A binder for this site on a bacterial ester cyclase faces a mixed surface. Tryptophan, tyrosine, alanine and leucine side chains lie among lysines, arginines and acidic residues, so the binder must cover nonpolar groups without stranding nearby charges away from water or a partner.

Target sequence: MTTIATEERISWQRATIEEHIRQENAKDWKKVYDTFLRDERAFYDVVPMNARYEGIRGVQDFYEMLALALPDFIITVTGEYDLPGYSWREVTLVGTHQGEFAGIAPRGRPVRFEGVVLYIFSGQEPGKIIAERAYWDNDSIFRQMKGETDAPRGGVGLTDREPIRAAIA

Starting minibinder, 66 residues: MTKQEKVIKEMKELLENFDEEAIKRLEELLSDYFENSDEYTEEQIKQISDLMAEFSKKKVKWEEEQ

Computed backbone of the complex, before any changes:
């Protein structure tokens, strides 16, 4: 295994995530899957539900469920943090609840996920995501879907404020 | 007709004659679509997303009536 420079590794992590999210928004699922390591080592964690979708088949199962539940979803990145092998993105996902999600039948309500996604990268196959781990507030999402509250207005991401990087420089 | 145009046409027809066999066939068409989505144009992807929303809505209603 060849060690690569920190800046170069972070550069291809950012390029992969940019492509990954672009294709999620374009609904080109094959290209989404192609940003992952396409074998048994891949996985997708829905951390607030203590659920792991194992292997590339599991990752695909997750995306198929998401695509059917929220066929019009759009992800916006509201914060970016990168370390060698690990990237975090603060994201807002908006969509319409049109299919079953976590056992909740669709009522056609707008939903807004505020969350963070951890991307874990292969050291052996540069530019491939081994794992994606998603963090959000289940209670908020479930109440929106069930009609117990409206989707929140507006984002609270760092893109509307001075970046943290500037604050610590 | 291209493969993609045939898929979209078939999805529309299945949604108009919606029963258990149509559900199974729609699931087969979508499984193939998810693996081959890069063969579709941006407009076709949008059409399929709309049909997926219709499918999800009809499937929930159908299951409630069973």
């Amino acid at each position: 295994m060849t060690t690569i420079a920190t800046e170069e590794r972070i550069s291809w992590q950012r390029a992969t995530i940019e492509e990954h999210i672009r294709q999620e928004n374009a609904k080109d699922w094959k290209k989404v899957y192609d940003t992952f390591l396409r074998d048994e080592r891949a996985f997708y964690d829905v951390v607030p539900m203590n659920a792991r979708y194992e292997g590339i088949r599991g990752v695909q199962d997750f995306y198929e469920m998401l695509a059917l539940a929220l066929p019009d979803f759009i992800i916006t990145v509201t914060g970016e943090y990168d370390l060698p092998g690990y990237s975090w993105r603060e994201v807002t996902l908006v969509g319409t609840h049109q299919g079953e999600f976590a056992g909740i039948a669709p009522r056609g309500r707008p939903v807004r996920f505020e969350g963070v996604v951890l991307y874990i990268f292969s050291g052996q196959e540069p530019g491939k995501i081994i794992a994606e781990r998603a963090y959000w507030d289940n209670d908020s999402i479930f109440r929106q879907m069930k009609g117990e509250t409206d989707a929140p207005r507006g984002g609270v991401g760092l893109t509307d404020r001075e970046p943290i990087r500037a604050a610590i420089a | 007709m291209t493969k993609q145009e045939k898929v979209i046409k078939e999805m529309k027809e299945l949604l108009e004659n919606f029963d258990e066999e149509a559900i199974k066939r729609l699931e087969e068409l979508l499984s193939d679509y998810f693996e081959n989505s890069d063969e579709y144009t941006e407009e076709q992807i949008k059409q399929i997303s709309d049909l997926m929303a219709e499918f999800s809505k009809k499937k929930v209603k159908w299951e409630e009536e069973q």

All structures and binding effects here are computed predictions, and none is measured.

At the start, the binder's second helix sets F34 against target W29, E64 and A67, while its E35, S37 and D38 make polar contacts nearby. Its third helix reaches target K27, A67, L68, Q98 and P106. Each design is made from the running best and compared with it, beginning with this sequence.

Does F34Y together with S49A raise, lower or preserve binding to the target?

Result: It lowers predicted binding sharply. Binder F34 rests on target W29, E64 and A67, whereas binder S49 only grazes K27 and P71. The variant cannot be placed reliably, so its contacts are unknown. Burying tyrosine's hydroxyl may be costly, but the two substitutions are not separated here.

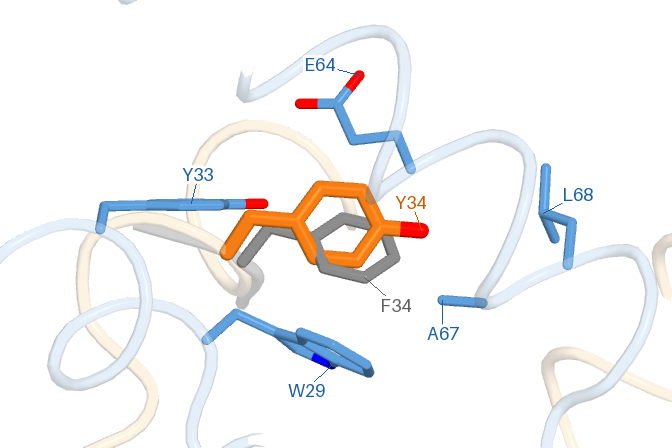
Binder F34Y near target W29, Y33, E64, A67 and L68, with the old side chain gray, the new one orange and target residues blue. The close-ups each come from a single predicted structure, whose polar contacts are dashed; some don't hold up in repeat predictions, and the text doesn't count them.

How does F34M affect the binder's recognition of the target?

Result: Predicted recognition improves. Methionine keeps the contacts with target W29, E64 and A67, adds target Y33 and Y63, and forms a backbone-to-backbone hydrogen bond with K30. Its flexible nonpolar chain probably fits this hollow better than a rigid ring. Binder S31 gains a hydrogen bond to target E64, though binder D38 leaves target K31. This design becomes the running best.

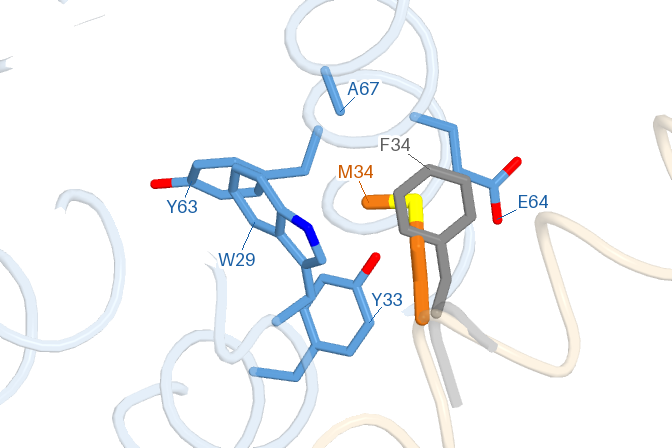
Binder F34M among target W29, Y33, Y63, E64 and A67.

Can you tell whether M34K improves affinity for the target?

Result: No, predicted affinity drops steeply, and M34 stays. No dependable bound arrangement emerges for the variant. Lysine is flexible like methionine, but it would bring a charge among target W29, Y33 and Y63, and the likely penalty is stripping water from that charge.

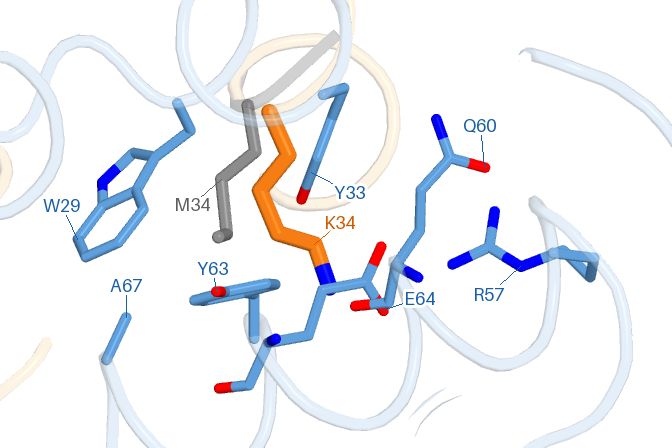
Binder M34K, laid onto the earlier design's pose, near target W29, Y33, Y63, E64 and A67.

Do K57Y and E63H help or harm binding?

Result: Neither, really, in the prediction, and they are not kept. Binder position 57 only brushes target Q98 as either lysine or tyrosine. E63H removes a negative charge near target E100, but the histidine finds no lasting partner. This end of the third helix appears peripheral.

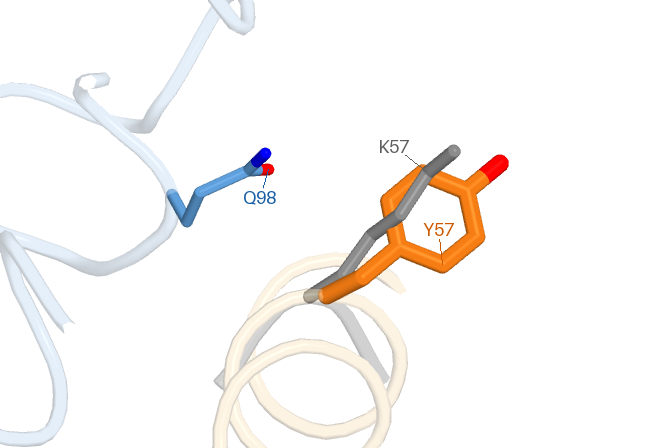
Binder K57Y beside target Q98.

If the binder carried L30W and I45R, would its binding get stronger?

Result: Yes, it is predicted to get stronger. Binder L30 touches target L68 alone, while W30 spreads over E64, A67 and L68 and hydrogen-bonds to the E64 backbone. At binder position 45, packing against target K27 gives way to a salt bridge and packing with D28, plus a hydrogen bond to the A26 backbone. Either substitution could supply the gain, which comes despite binder M52 leaving target A67 and binder S56 losing its bond to the L68 backbone. Both join the running best.

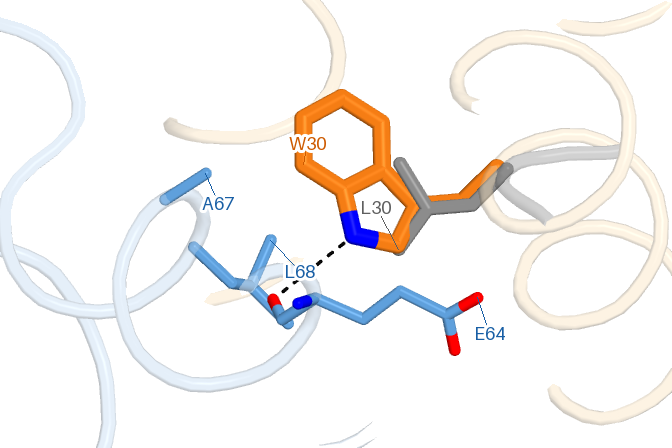
Binder L30W beside target E64, A67 and L68.

After S31D and D38E, does the binder attach better than before?

Result: No, it is predicted to attach much less well. Binder E38 reproduces the contacts of D38 with target D28, K30 and K31. Binder D31 gains a salt bridge to target R57, but replaces serine's hydrogen bond to E64 with a close approach of two negative charges. That repulsion is a plausible cause, although the longer side chain at 38 may contribute.

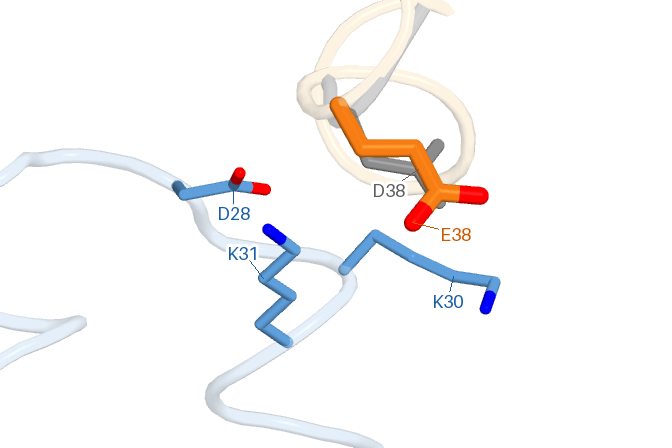
Binder D38E with target D28, K30 and K31.

Is binding raised, lowered or preserved by E35P with M52L?

Result: Predicted binding is greatly lowered. Binder L52 still lies against target L68, but P35 gives up glutamate's salt bridge to target R38 and hydrogen bond to Q60. Binder W30 also loses its bond to the target's E64 backbone, while binder S56 regains its bond to L68. Proline lacks an amide hydrogen and may distort the second helix, making it the likelier culprit.

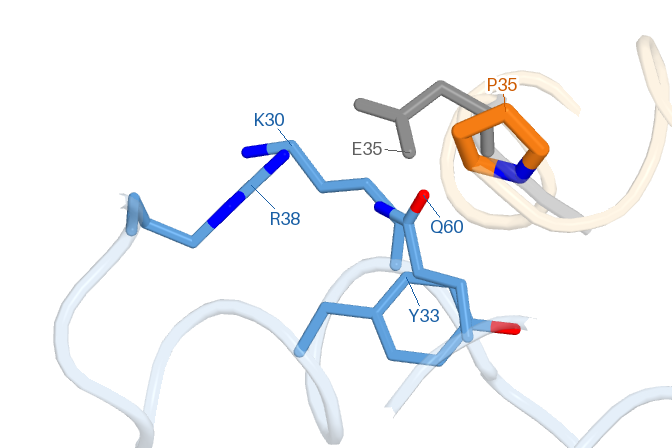
Binder E35P near target K30, Y33, R38 and Q60.

What do E35D and F55I do to recognition of the target?

Result: Predicted recognition looks essentially the same, and the running best stands. Aspartate retains the links to target R38 and Q60 and adds packing against target Y33, so a shorter acid seems adequate. Binder F55 only skims target L68, leaving little to lose when I55 makes no stable contact.

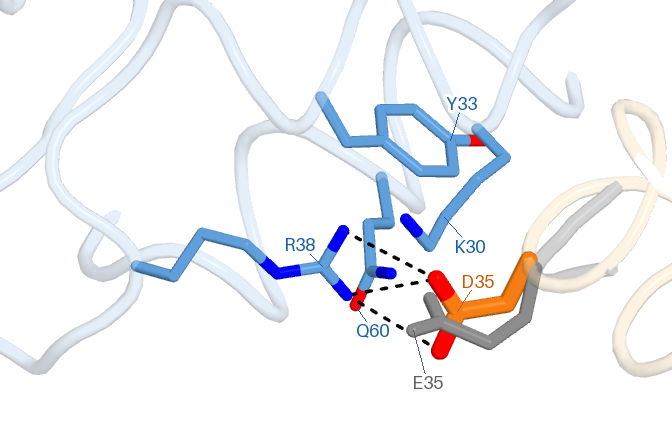
Binder E35D near target K30, Y33, R38 and Q60.

Do S49L and S56V improve the binder's affinity?

Result: No, computed affinity drops a long way. Both serines touch the target only lightly, while L49 packs against target P71 and V56 against L68. Yet binder S37 stops packing against target D28, and binder D38 loses its backbone hydrogen bond to D28 and salt bridge to K30. Added bulk on the third helix may pull the second helix from its polar partners.

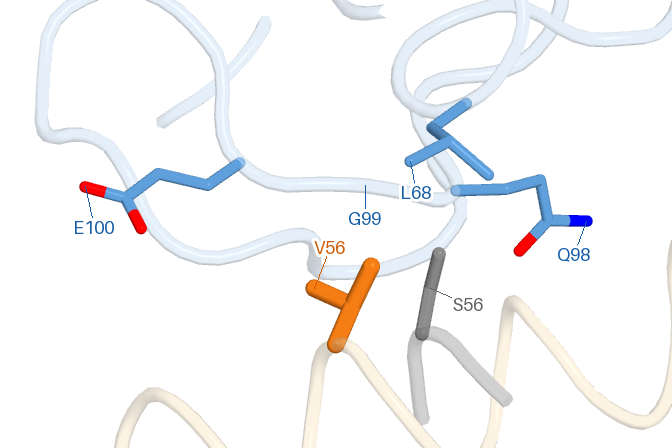
Binder S56V with target L68, Q98, G99 and E100.

Does pairing Y33S with F55L help or harm the binder?

Result: Neither, as modelled, and the pair is set aside. Binder Y33 grazes target K27 and W29, and binder F55 grazes L68; neither replacement holds a contact. Binder W30 and D38 shed some interactions, while R45 gains a hydrogen bond to the target's K27 backbone. Neither ring appears essential here.

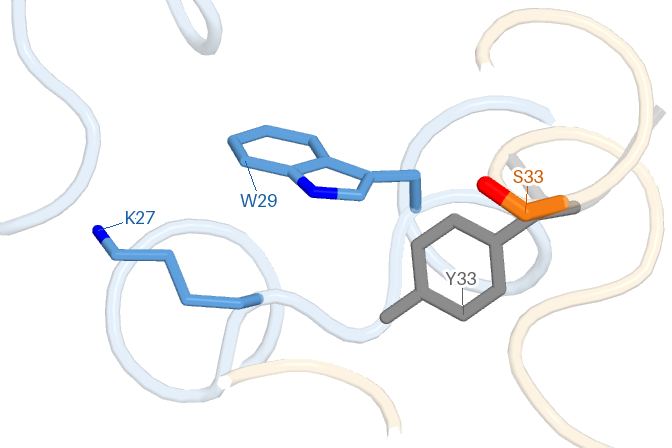
Binder Y33S beside target K27 and W29.

Would binding strengthen if the binder carried Y33I and D38W?

Result: No, it is expected to weaken greatly. Binder I33 loses only marginal contacts. W38, however, merely brushes target D28, giving up aspartate's backbone hydrogen bond there, its salt bridge to K30 and its packing against K30 and K31. Binder M34 and S37 lose contacts too, and new ones with target G99 and E100 do not compensate. The bulky ring probably suits this charged patch poorly, though its effect is not isolated.

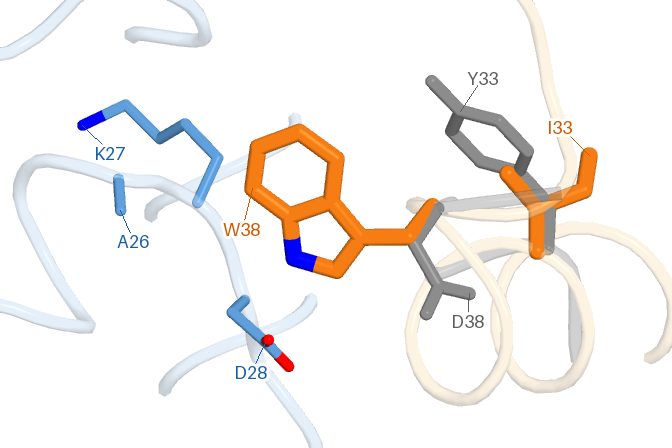
Binder D38W and Y33I near target A26, K27 and D28, with the old binder laid onto the new pose.

Could you say whether the binder attaches better after S49A and S56L?

Result: No, modelled attachment is far poorer. Binder A49 loses a faint touch on target P71. L56 packs against target L68, where serine only skims L68, Q98 and G99, but binder V60 comes away from target P106. As with valine, a larger nonpolar residue at 56 may disturb how the helix sits.

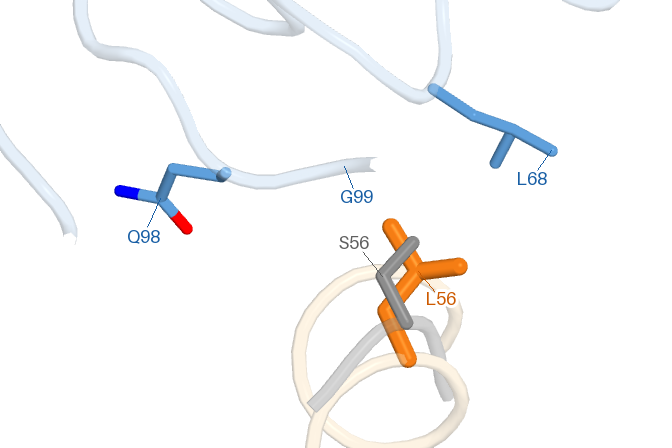
Binder S56L with target L68, Q98 and G99.

Does R45K raise, lower or preserve binding?

Result: It preserves predicted binding, and R45 stays. Lysine keeps the salt bridge to target D28 but loses arginine's packing there and its hydrogen bond to the A26 backbone. Binder D38 also loses links to target D28, K30 and K31. The positive charge may be what matters most at 45, and those D38 links are apparently dispensable in some settings.

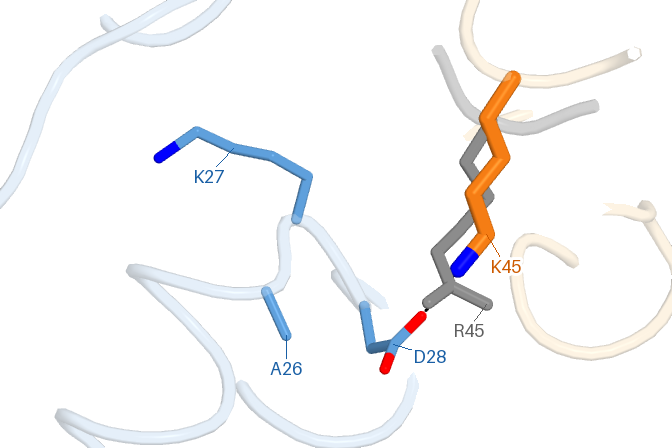
Binder R45K beside target A26, K27 and D28.

What effect does E35R have on recognition of the target?

Result: Recognition is predicted to be essentially unchanged, so E35 remains. The binder shifts, and arginine trades the salt bridge with target R38 for bridges with D61 and E64, still bonding to Q60 but nearing the positive R57. Binder W30 loses its hold on target E64 and L68, while binder E27, Y33 and S37 gain packing. With both charges on offer nearby, gains and losses seem to cancel.

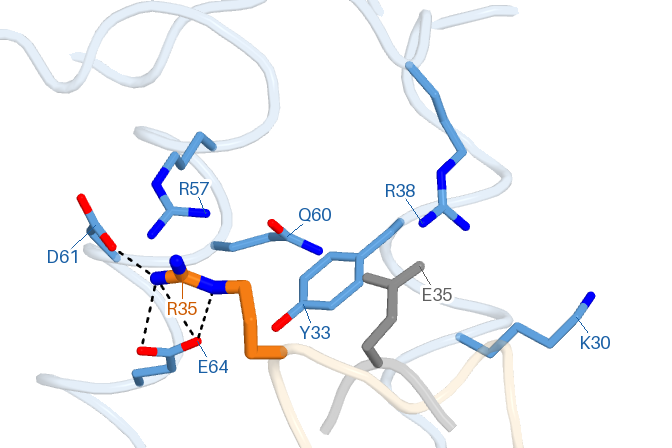
Binder E35R among target R38, R57, Q60, D61 and E64.

Is affinity improved by E35K together with R45Q?

Result: No, predicted affinity falls heavily. Binder K35 loses the links to target R38 and Q60 without forming the alternative bridges that arginine finds. Neutral Q45 loses the bridge to target D28 and hardly reaches A26. Binder W30, M34 and D38 also give up contacts. Losing both charge pairs probably explains the fall, though the share of each is unknown.

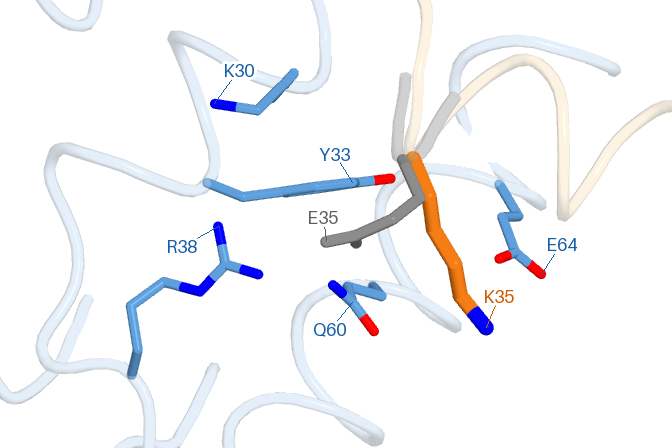
Binder E35K near target K30, Y33, R38, Q60 and E64.

Put plainly, do Y33F and S49A help or harm binding?

Result: They help predicted binding, and both enter the running best. Each removes a hydroxyl at the interface's edge. Binder F33 still grazes target W29, though no longer K27, and A49 grazes P71 as serine does. Binder W30 stops packing against target E64. These contacts do not explain the gain; alanine's preference for helices is one possible contribution.

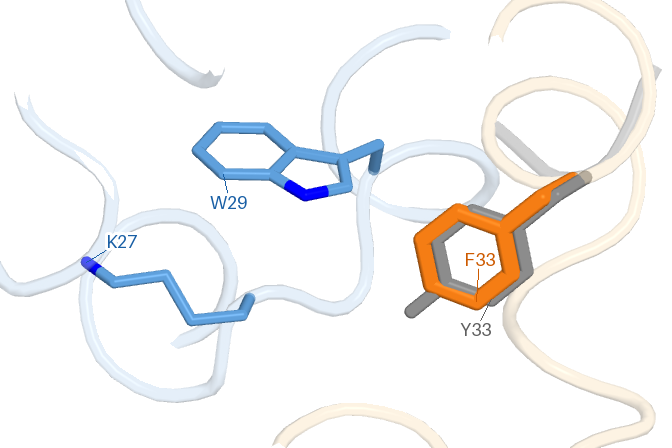
Binder Y33F beside target K27 and W29.

If the binder carried F33L and A49S, would it bind more strongly?

Result: No, it is predicted to bind far more weakly. Binder L33 loses the light contact with target W29, while S49 turns a faint touch into a hydrogen bond with the P71 backbone. Binder W30 regains packing against target E64, but binder D38 and V60 part from K31 and A105, respectively. These modest changes do not readily account for so large a loss.

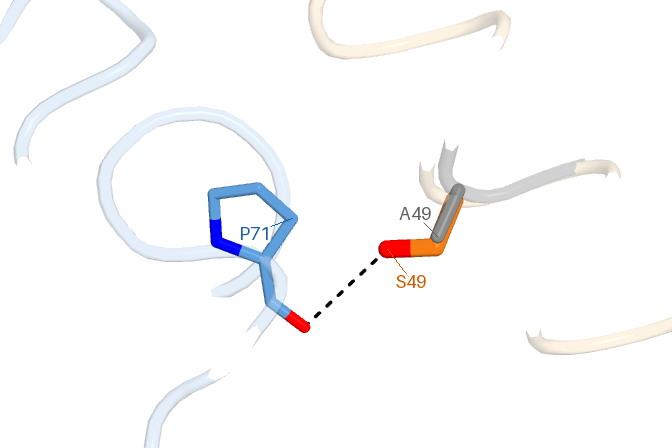
Binder A49S beside target P71.

With F33 and A49 in place, does the binder attach better after R45K?

Result: No, predicted attachment is about as before, and arginine is retained. This time lysine keeps the hydrogen bond to the target's A26 backbone and loses the contacts with K27 and D28, salt bridge included. Binder D38 and F55 also lose contacts. Lysine is thus tolerated even without that bridge, suggesting that no single bond at 45 is decisive.

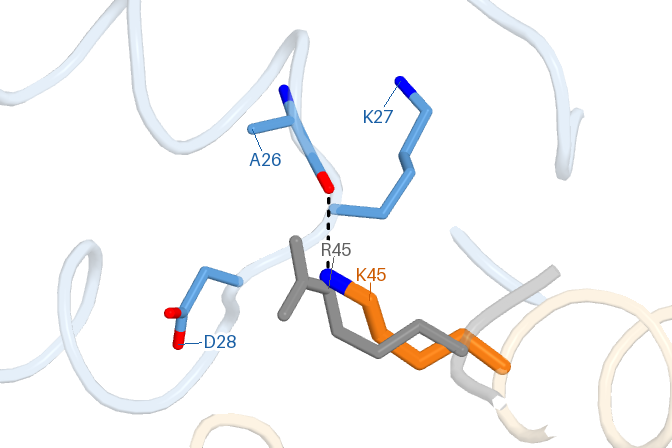
Binder R45K with target A26, K27 and D28.

Do N36D and S37H raise, lower or preserve binding?

Result: They lower predicted binding markedly. Binder N36 has only a slight contact with target K30 to lose. S37, in contrast, hydrogen-bonds to target D28 and the backbones of W29 and K30. Histidine exchanges these bonds for one to the K27 backbone and packs against D28 and W29, while binder D38 loses links to D28, K30 and K31. New contacts from binder W30 and S31 do not offset this. The ring is probably too large for serine's niche, although the added charge at 36 may also matter.

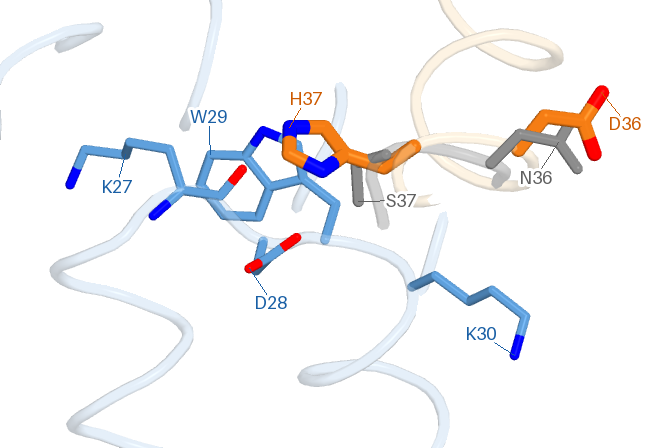
Binder S37H and N36D near target K27, D28, W29 and K30.

The best design overall carries L30W, Y33F, F34M, I45R and S49A. It is predicted to bind far better than the start, with a confidently modelled interface.

Final sequence: MTKQEKVIKEMKELLENFDEEAIKRLEELWSDFMENSDEYTEEQRKQIADLMAEFSKKKVKWEEEQ

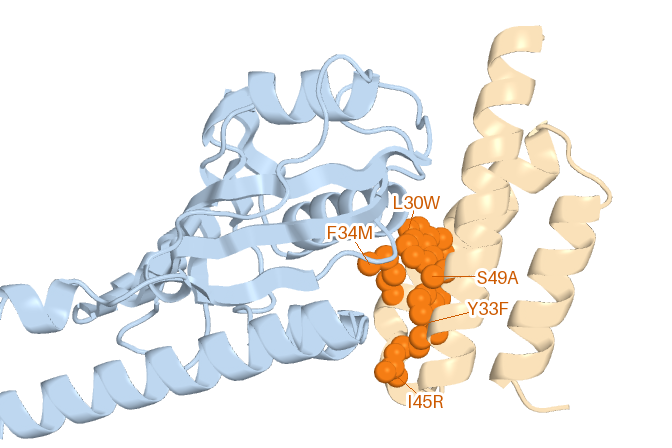
The final complex, with the target pale blue, the binder pale orange and side chains that differ from the start as orange spheres.

The predictions favor a nonpolar centre surrounded by polar partners. The clearest preference is methionine at binder position 34, lying among target W29, Y33, Y63 and A67. Tryptophan at 30 covers target A67 and L68, though its benefit appears only jointly with arginine at 45. Binder M52 and F55 also meet target L68, and V60 meets A105 and P106. At the margin, binder F33 and A49 are favored as a pair.

Along the target stretch from A26 to K31, the favored binder offers a small hydrogen-bonding serine at 37, aspartate at 38, and arginine or lysine at 45. Its serine at 31 bonds to target E64. Position 35 seems to need a side chain that forms a salt bridge, either an acid facing target R38 or arginine reaching D61 and E64.

The predictions argue directly against lysine at binder position 34. With less certainty, because they come in pairs, they also disfavor tyrosine at 34, aspartate at 31, proline or lysine at 35, glutamine at 45, and larger side chains at 37, 38 or 56. A new local contact is worth judging against whatever it displaces elsewhere in the interface.